# Side-chain substitutions in a nanobody directed at a UPF0235 protein

The site on UPF0235 protein HUU18_09860, from Phycisphaerae, poses a problem of mixed chemistry. Its strands set aromatic and aliphatic groups among lysines and arginines, while an adjoining helical stretch presents acidic, basic and neutral side chains. A binder must cover the nonpolar surface while compensating any polar groups that it removes from water.

Target sequence: MGDKSGESRGDTRPGGCRIALRVVPGSRRDSIVGWLGERLKVKIAAPPQDGRANQGVIRLLARALGVSEKSVTIINGEHMPEKVVEIAGVDPAWARQRLEGEMSRG

Starting nanobody: QVQLVESGGGLVQAEGSLRLSCLVSGDITFFAFMGWYRQAPGKQREFVARIFGSGTINYADSVRGRFTISKDNSKKTLYLQMGSLQPEDTAVYYCRLKGEDDYWGQGTQVTVSS

All structures and binding outcomes here come from computational prediction, not from experiment. Residues are numbered sequentially along each chain, without an antibody numbering scheme, and both chains have a Glu100. Each round alters the nanobody and compares it with the baseline, the best design so far.

(1) The first substitution, E100W, replaces binder Glu100 in CDR3, which forms salt bridges with target Lys41 and Lys43 and rests against the latter. The variant is a far poorer predicted binder. No reliable pose emerges, plausibly because a bulky, neutral indole cannot replace a carboxylate between two positive charges.

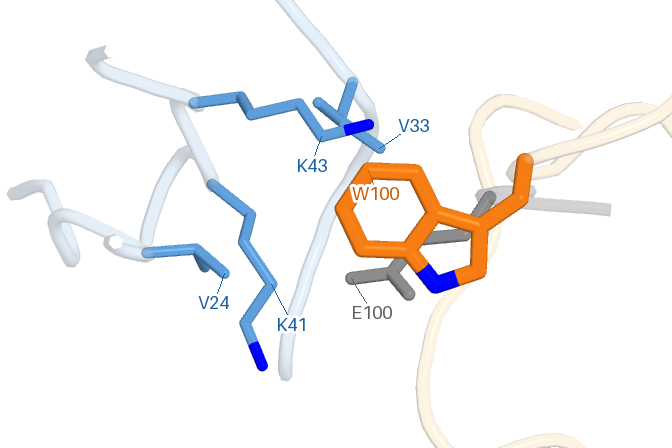
E100W near target Val24, Val33, Lys41 and Lys43, with the old side chain gray, the new one orange and the target blue. In every panel, a dashed line is a polar contact in that particular model; the text counts only contacts that most of the models share.

(2) F31L and T56S enter together. Binder Phe31 in CDR1 makes a backbone-to-backbone hydrogen bond with target Trp35, while Thr56 in CDR2 packs against and hydrogen-bonds to target Glu100. The pair severely underperforms in silico. Without a dependable complex, neither substitution can be singled out.

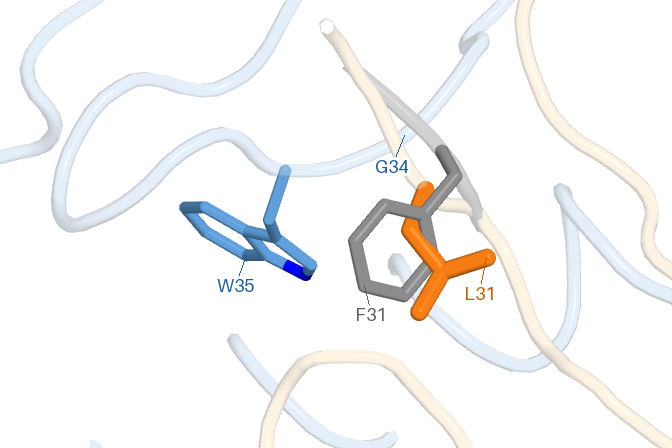
F31L beside target Gly34 and Trp35.

(3) E100K reverses the charge of the binder glutamate that pairs with target Lys41 and Lys43. Predicted binding is much poorer. The nanobody cannot be placed with confidence, and repulsion between the new lysine and the target's two is the likely cause.

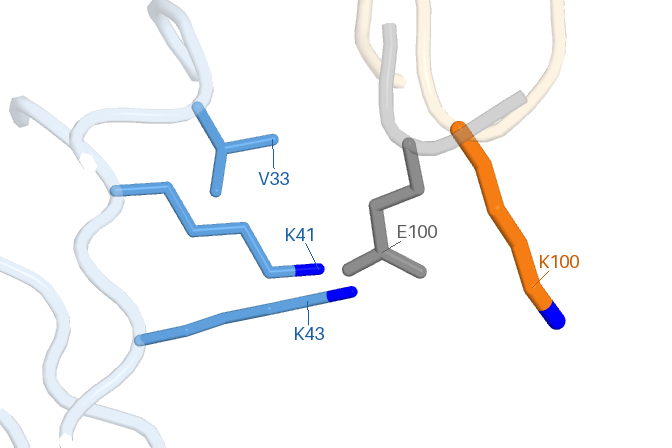
E100K with target Val33, Lys41 and Lys43.

(4) This round combines T29G with T56S. Binder Thr29 in CDR1 only grazes target Trp35 and Leu36, and Thr56 both hydrogen-bonds to and leans on target Glu100. The design outperforms the start by a wide margin in silico and becomes the baseline, with both substitutions carried forward. Gly29 remains peripheral, while Ser56 keeps the hydrogen bond but loses the packing. Glycine may let CDR1 settle more comfortably, although the contacts do not explain the gain and neither substitution is isolated.

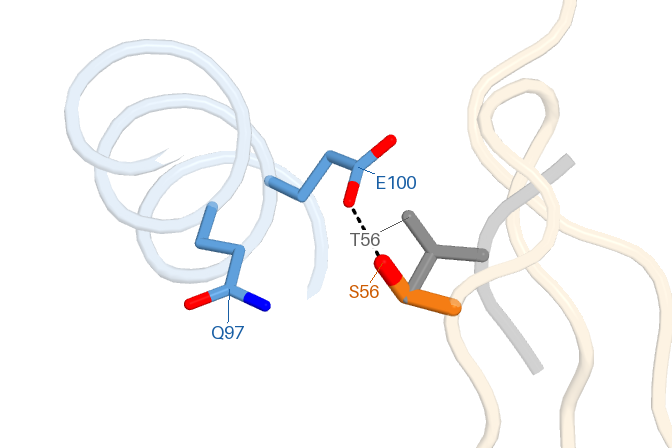
T56S near target Gln97 and Glu100.

(5) F30L and F31R alter adjacent CDR1 residues. Binder Phe30 lies against target Arg22, Gly34, Trp35, Leu36, Arg39 and Lys41, and Phe31 supplies the backbone bond to Trp35. The result is a far poorer predicted binder. Arg31 retains that bond and binder Arg50 gains contact with target Ser104, but Leu30 reaches only target Val33, Gly34, Leu36 and Lys41. Losing the broad aromatic face may matter, as may adding a cation near a basic surface.

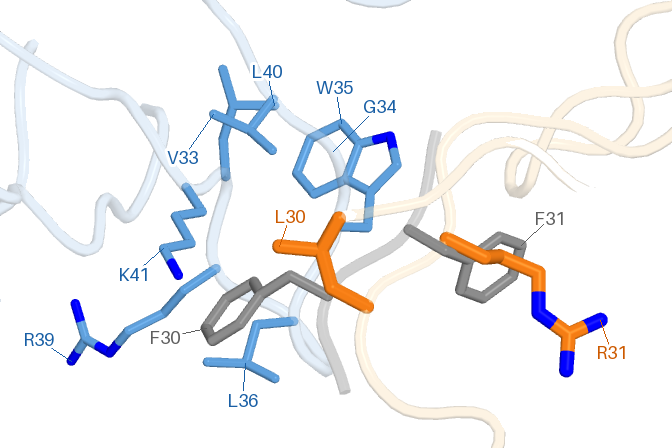
F30L and F31R among target Val33, Gly34, Trp35, Leu36, Arg39, Leu40 and Lys41.

(6) F31W enlarges the binder residue whose backbone bonds to target Trp35, and E100P replaces the partner of target Lys41 and Lys43. In silico, the combination underperforms heavily. No trustworthy pose results. Removal of the carboxylate could suffice, given rounds 1 and 3, so tryptophan's own effect is unknown.

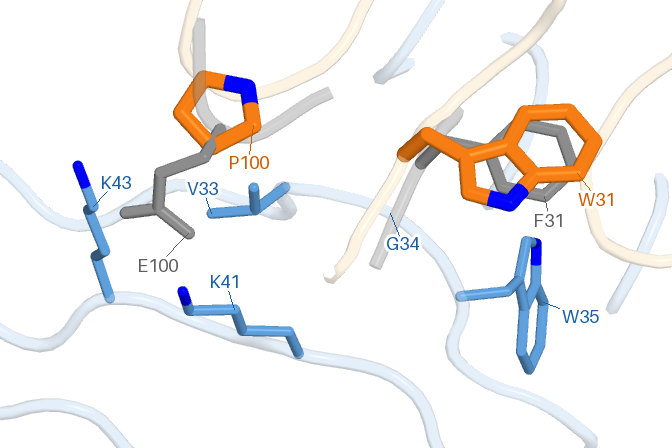
E100P and F31W with target Val33, Gly34, Trp35, Lys41 and Lys43.

(7) G53L adds a branched side chain in CDR2, where binder Gly53 scarcely meets target Trp35. The variant is a poorer predicted binder. Leu53 packs against Trp35 and binder Arg50 against target Ser104, but binder Phe30 loses target Arg22 and Arg39, and binder Ser54 loses target Arg96. The added bulk seems to gain local contact by displacing other parts of the interface.

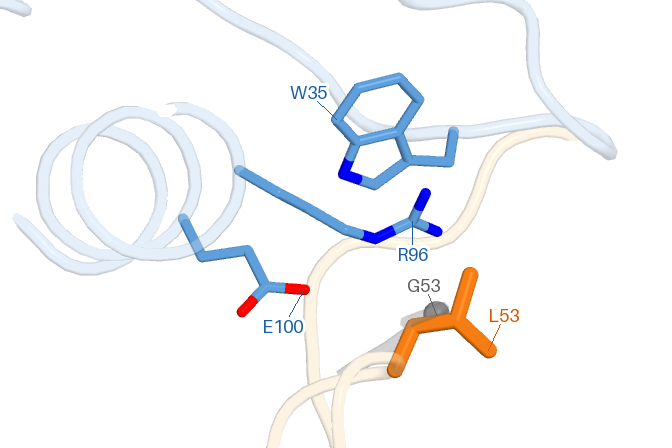
G53L near target Trp35, Arg96 and Glu100.

(8) In CDR3, G99L replaces a binder glycine that just brushes target Val33. This design underperforms the baseline in silico. Leu99 finds no lasting partner, and although binder Arg50 reaches target Ser104, binder Ser54 leaves target Arg96 and binder Glu100 loses its salt bridge to Lys41. Glycine may permit the loop shape that aims the neighbouring carboxylate.

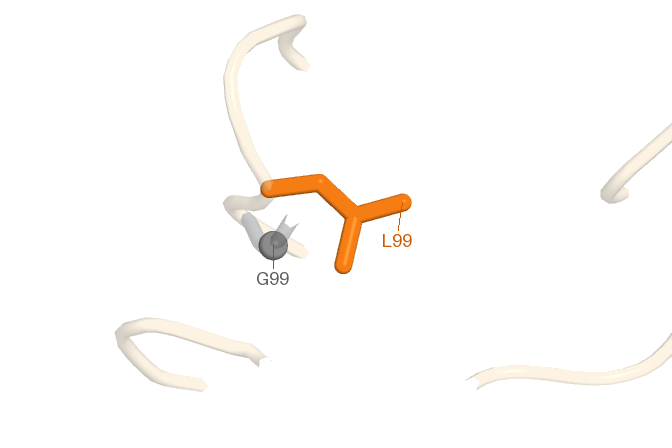
G99L, with no target residue close enough to be drawn.

(9) G53E places an acid at the binder glycine bordering target Trp35. Predicted binding is essentially unchanged, so the baseline stands. Glu53 packs against Trp35 and forms a salt bridge with target Arg96, while binder Arg50 meets target Ser104. The charge pairing perhaps only repays the cost of accommodating a side chain here.

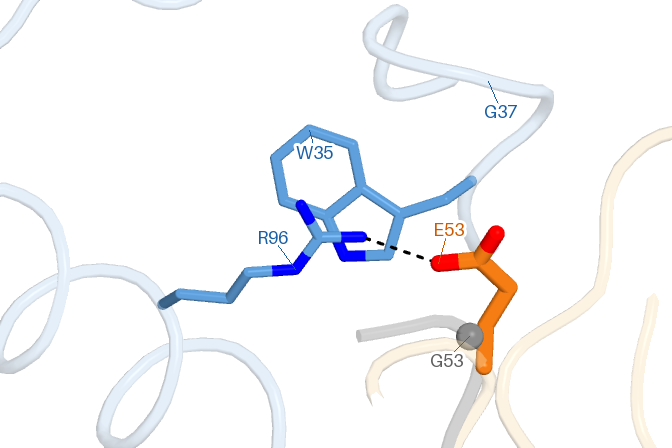
G53E with target Trp35, Gly37 and Arg96.

(10) F33I and R50T both concern target Ser104, on which binder Phe33 of CDR1 rests and which Arg50 of CDR2 barely reaches. Together they give a much poorer predicted binder. Its placement is uncertain. Two shorter, β-branched residues may leave the helix end uncovered, but their effects cannot be separated.

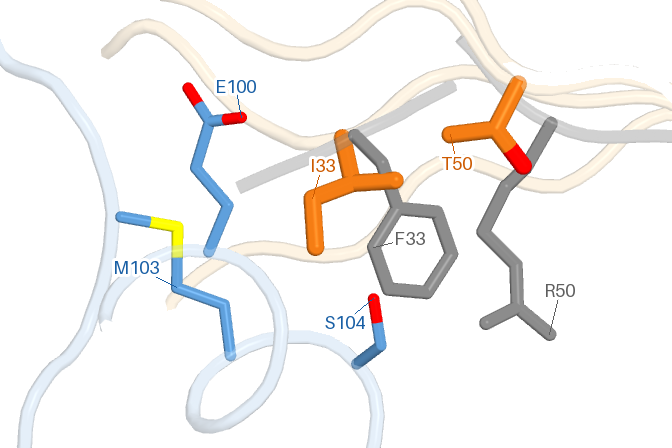
F33I and R50T near target Glu100, Met103 and Ser104.

(11) E100F puts a phenyl ring in place of the binder carboxylate bridging target Lys41 and Lys43. The variant falls far below the baseline in silico. No credible complex is obtained, which suggests that, as with tryptophan, an aromatic face cannot stand in for the ion pairs.

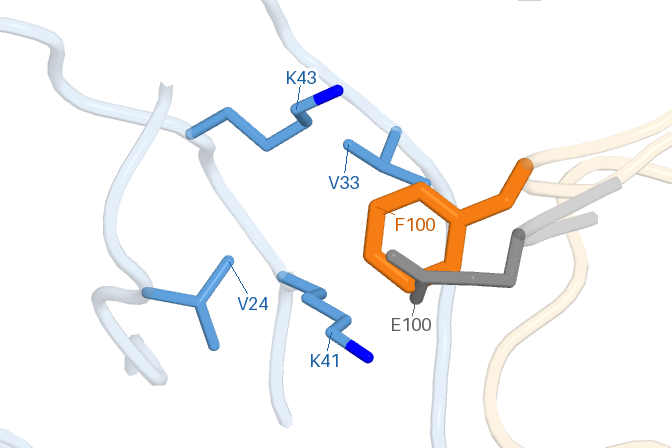
E100F among target Val24, Val33, Lys41 and Lys43.

(12) F33S removes the binder ring lying on target Ser104, while G53M extends the glycine at the edge of target Trp35. This pair is a far poorer predicted binder and lacks a well-defined pose. Lost packing at position 33, crowding at position 53, or both could be responsible.

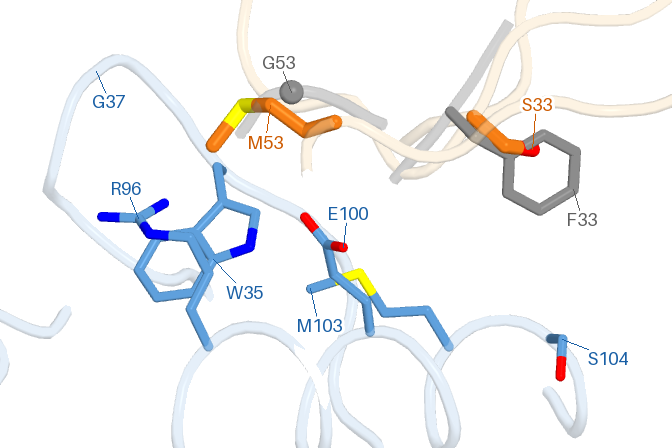
G53M and F33S with target Trp35, Gly37, Arg96, Glu100, Met103 and Ser104.

(13) A32Y accompanies S54D. Binder Ala32 in CDR1 sits against target Met103, and Ser54 in CDR2 contacts target Arg96 and hydrogen-bonds to target Glu100. The design underperforms drastically in silico. With no reliable pose, the causes are conjectural: tyrosine may overfill the alanine's space, and aspartate may repel the target glutamate.

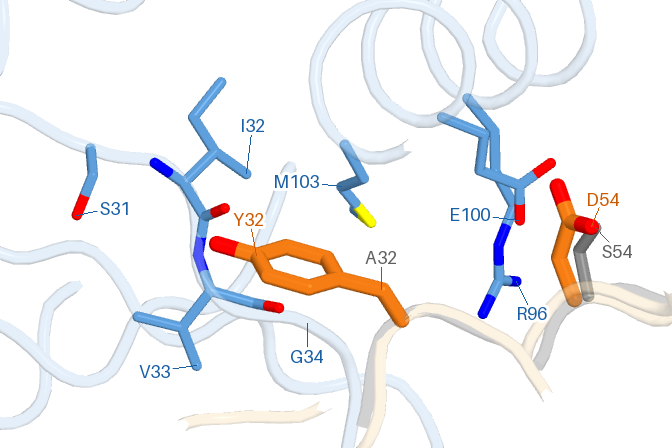
A32Y and S54D, laid onto the earlier design's pose, with target Ser31, Ile32, Val33, Gly34, Arg96, Glu100 and Met103.

(14) E100N exchanges the binder's acidic partner for target Lys41 and Lys43 for a shorter, neutral amide. It yields a much poorer predicted binder. Asn100 hydrogen-bonds to Lys43, but both salt bridges disappear. Binder Phe30 also loses target Arg22 and Gly34, while binder Arg50 and Phe52 gain target Ser104 and Met103, respectively. Polarity without negative charge appears insufficient here.

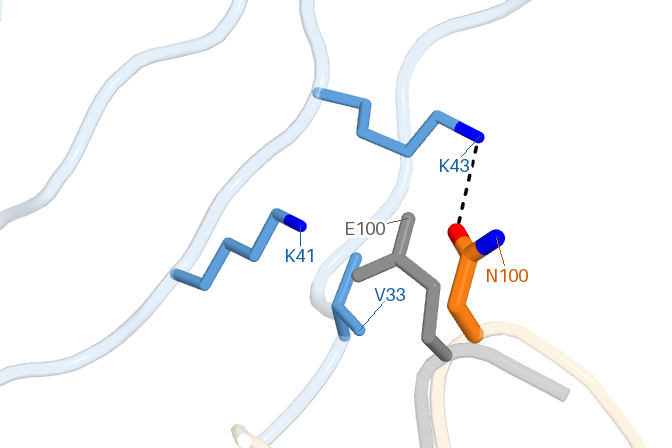
E100N beside target Val33, Lys41 and Lys43.

(15) G99I introduces a β-branched residue at the binder glycine that skims target Val33. The variant underperforms in silico. Ile99 still hardly touches Val33. Binder Glu100 now packs against Lys43 but loses the Lys41 salt bridge, binder Ser54 parts from target Arg96, and binder Arg50 meets target Ser104. The resemblance to round 8 supports a conformational role for Gly99.

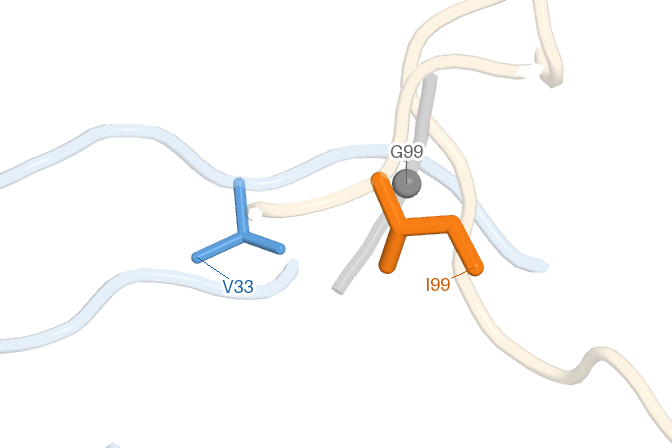
G99I near target Val33.

(16) F31Y adds a hydroxyl to binder Phe31, whose backbone bonds to target Trp35. The design is on a par with the baseline in silico and is not retained. Tyr31 preserves the bond, consistent with a contact made through the main chain.

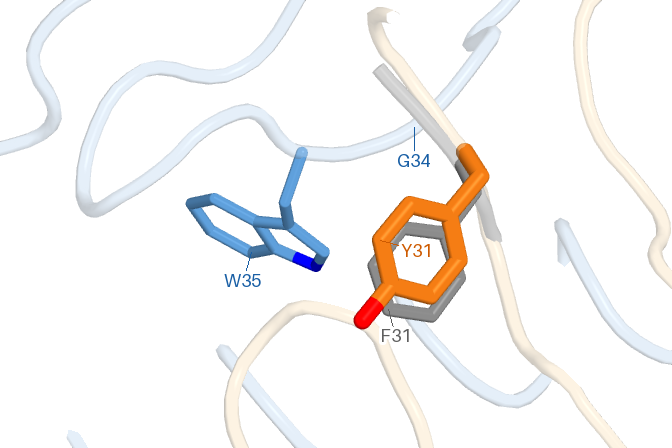
F31Y beside target Gly34 and Trp35.

(17) F31L, now alone, replaces the ring of that same binder residue, the backbone partner of target Trp35. The variant is a better predicted binder and becomes the baseline. Leu31 keeps the hydrogen bond, and binder Arg50 packs against target Ser104. That contact also arises in poorer designs, so it cannot by itself explain the gain. Since round 2 differs from this design only in retaining Thr29, leucine's effect appears to depend on Gly29.

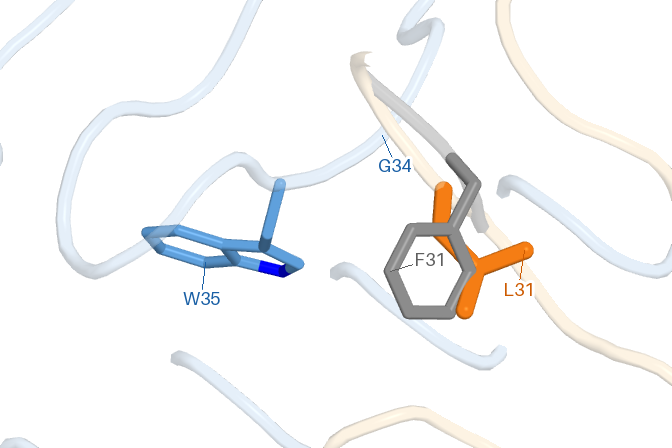
F31L with target Gly34 and Trp35.

(18) G53K places a long cation at binder Gly53, which in this baseline lightly touches target Glu100. Predicted binding is far poorer. No convincing pose is found despite the nearby acid. Bulk combined with repulsion from target Arg96 would fit both this result and the tolerance of glutamate in round 9.

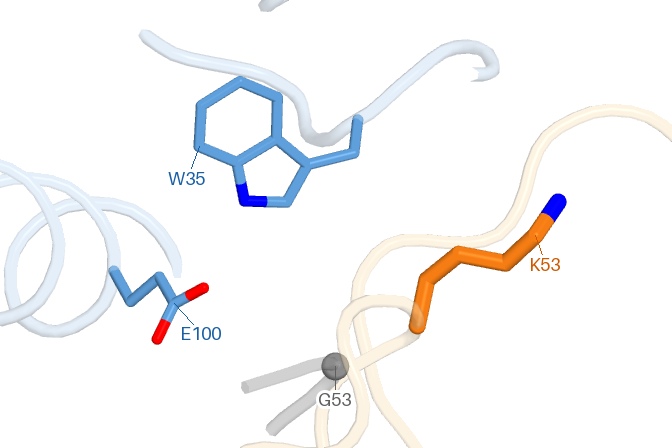
G53K near target Trp35 and Glu100.

The best design overall is that of round 17, carrying T29G, F31L and T56S. It is a far better predicted binder than the start, and its interface is modelled with confidence.

Final nanobody: QVQLVESGGGLVQAEGSLRLSCLVSGDIGFLAFMGWYRQAPGKQREFVARIFGSGSINYADSVRGRFTISKDNSKKTLYLQMGSLQPEDTAVYYCRLKGEDDYWGQGTQVTVSS

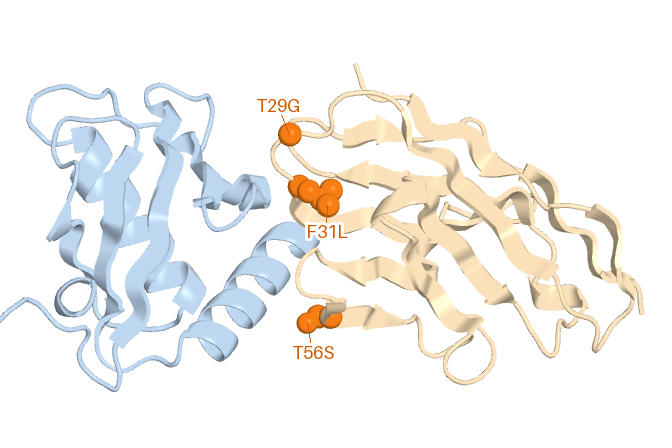
The final complex, with the target pale blue, the binder pale orange and the side chains that differ from the start as orange spheres.

On the strands, the predictions favor an acid at binder position 100, where glutamate finally packs against and pairs with target Lys41, and a flexible glycine at position 99. Binder Phe30 spreads its aromatic ring from target Trp35 and Leu36 to the neighbouring basic residues. Position 31 binds Trp35 through its backbone, with leucine preferred in the presence of Gly29 and Ser56.

On the helix, the favored design sets a small Ala32 against target Met103, Phe33 and Arg50 against Ser104, and Phe52 against Glu100 and Ser104, with Ser54 hydrogen-bonding to target Glu100. These preferences, like that for Phe30, are less certain because none is tested singly. The predictions argue against neutral or basic residues at binder position 100, branched bulk at 99, and leucine or lysine at 53, where glutamate is merely tolerated.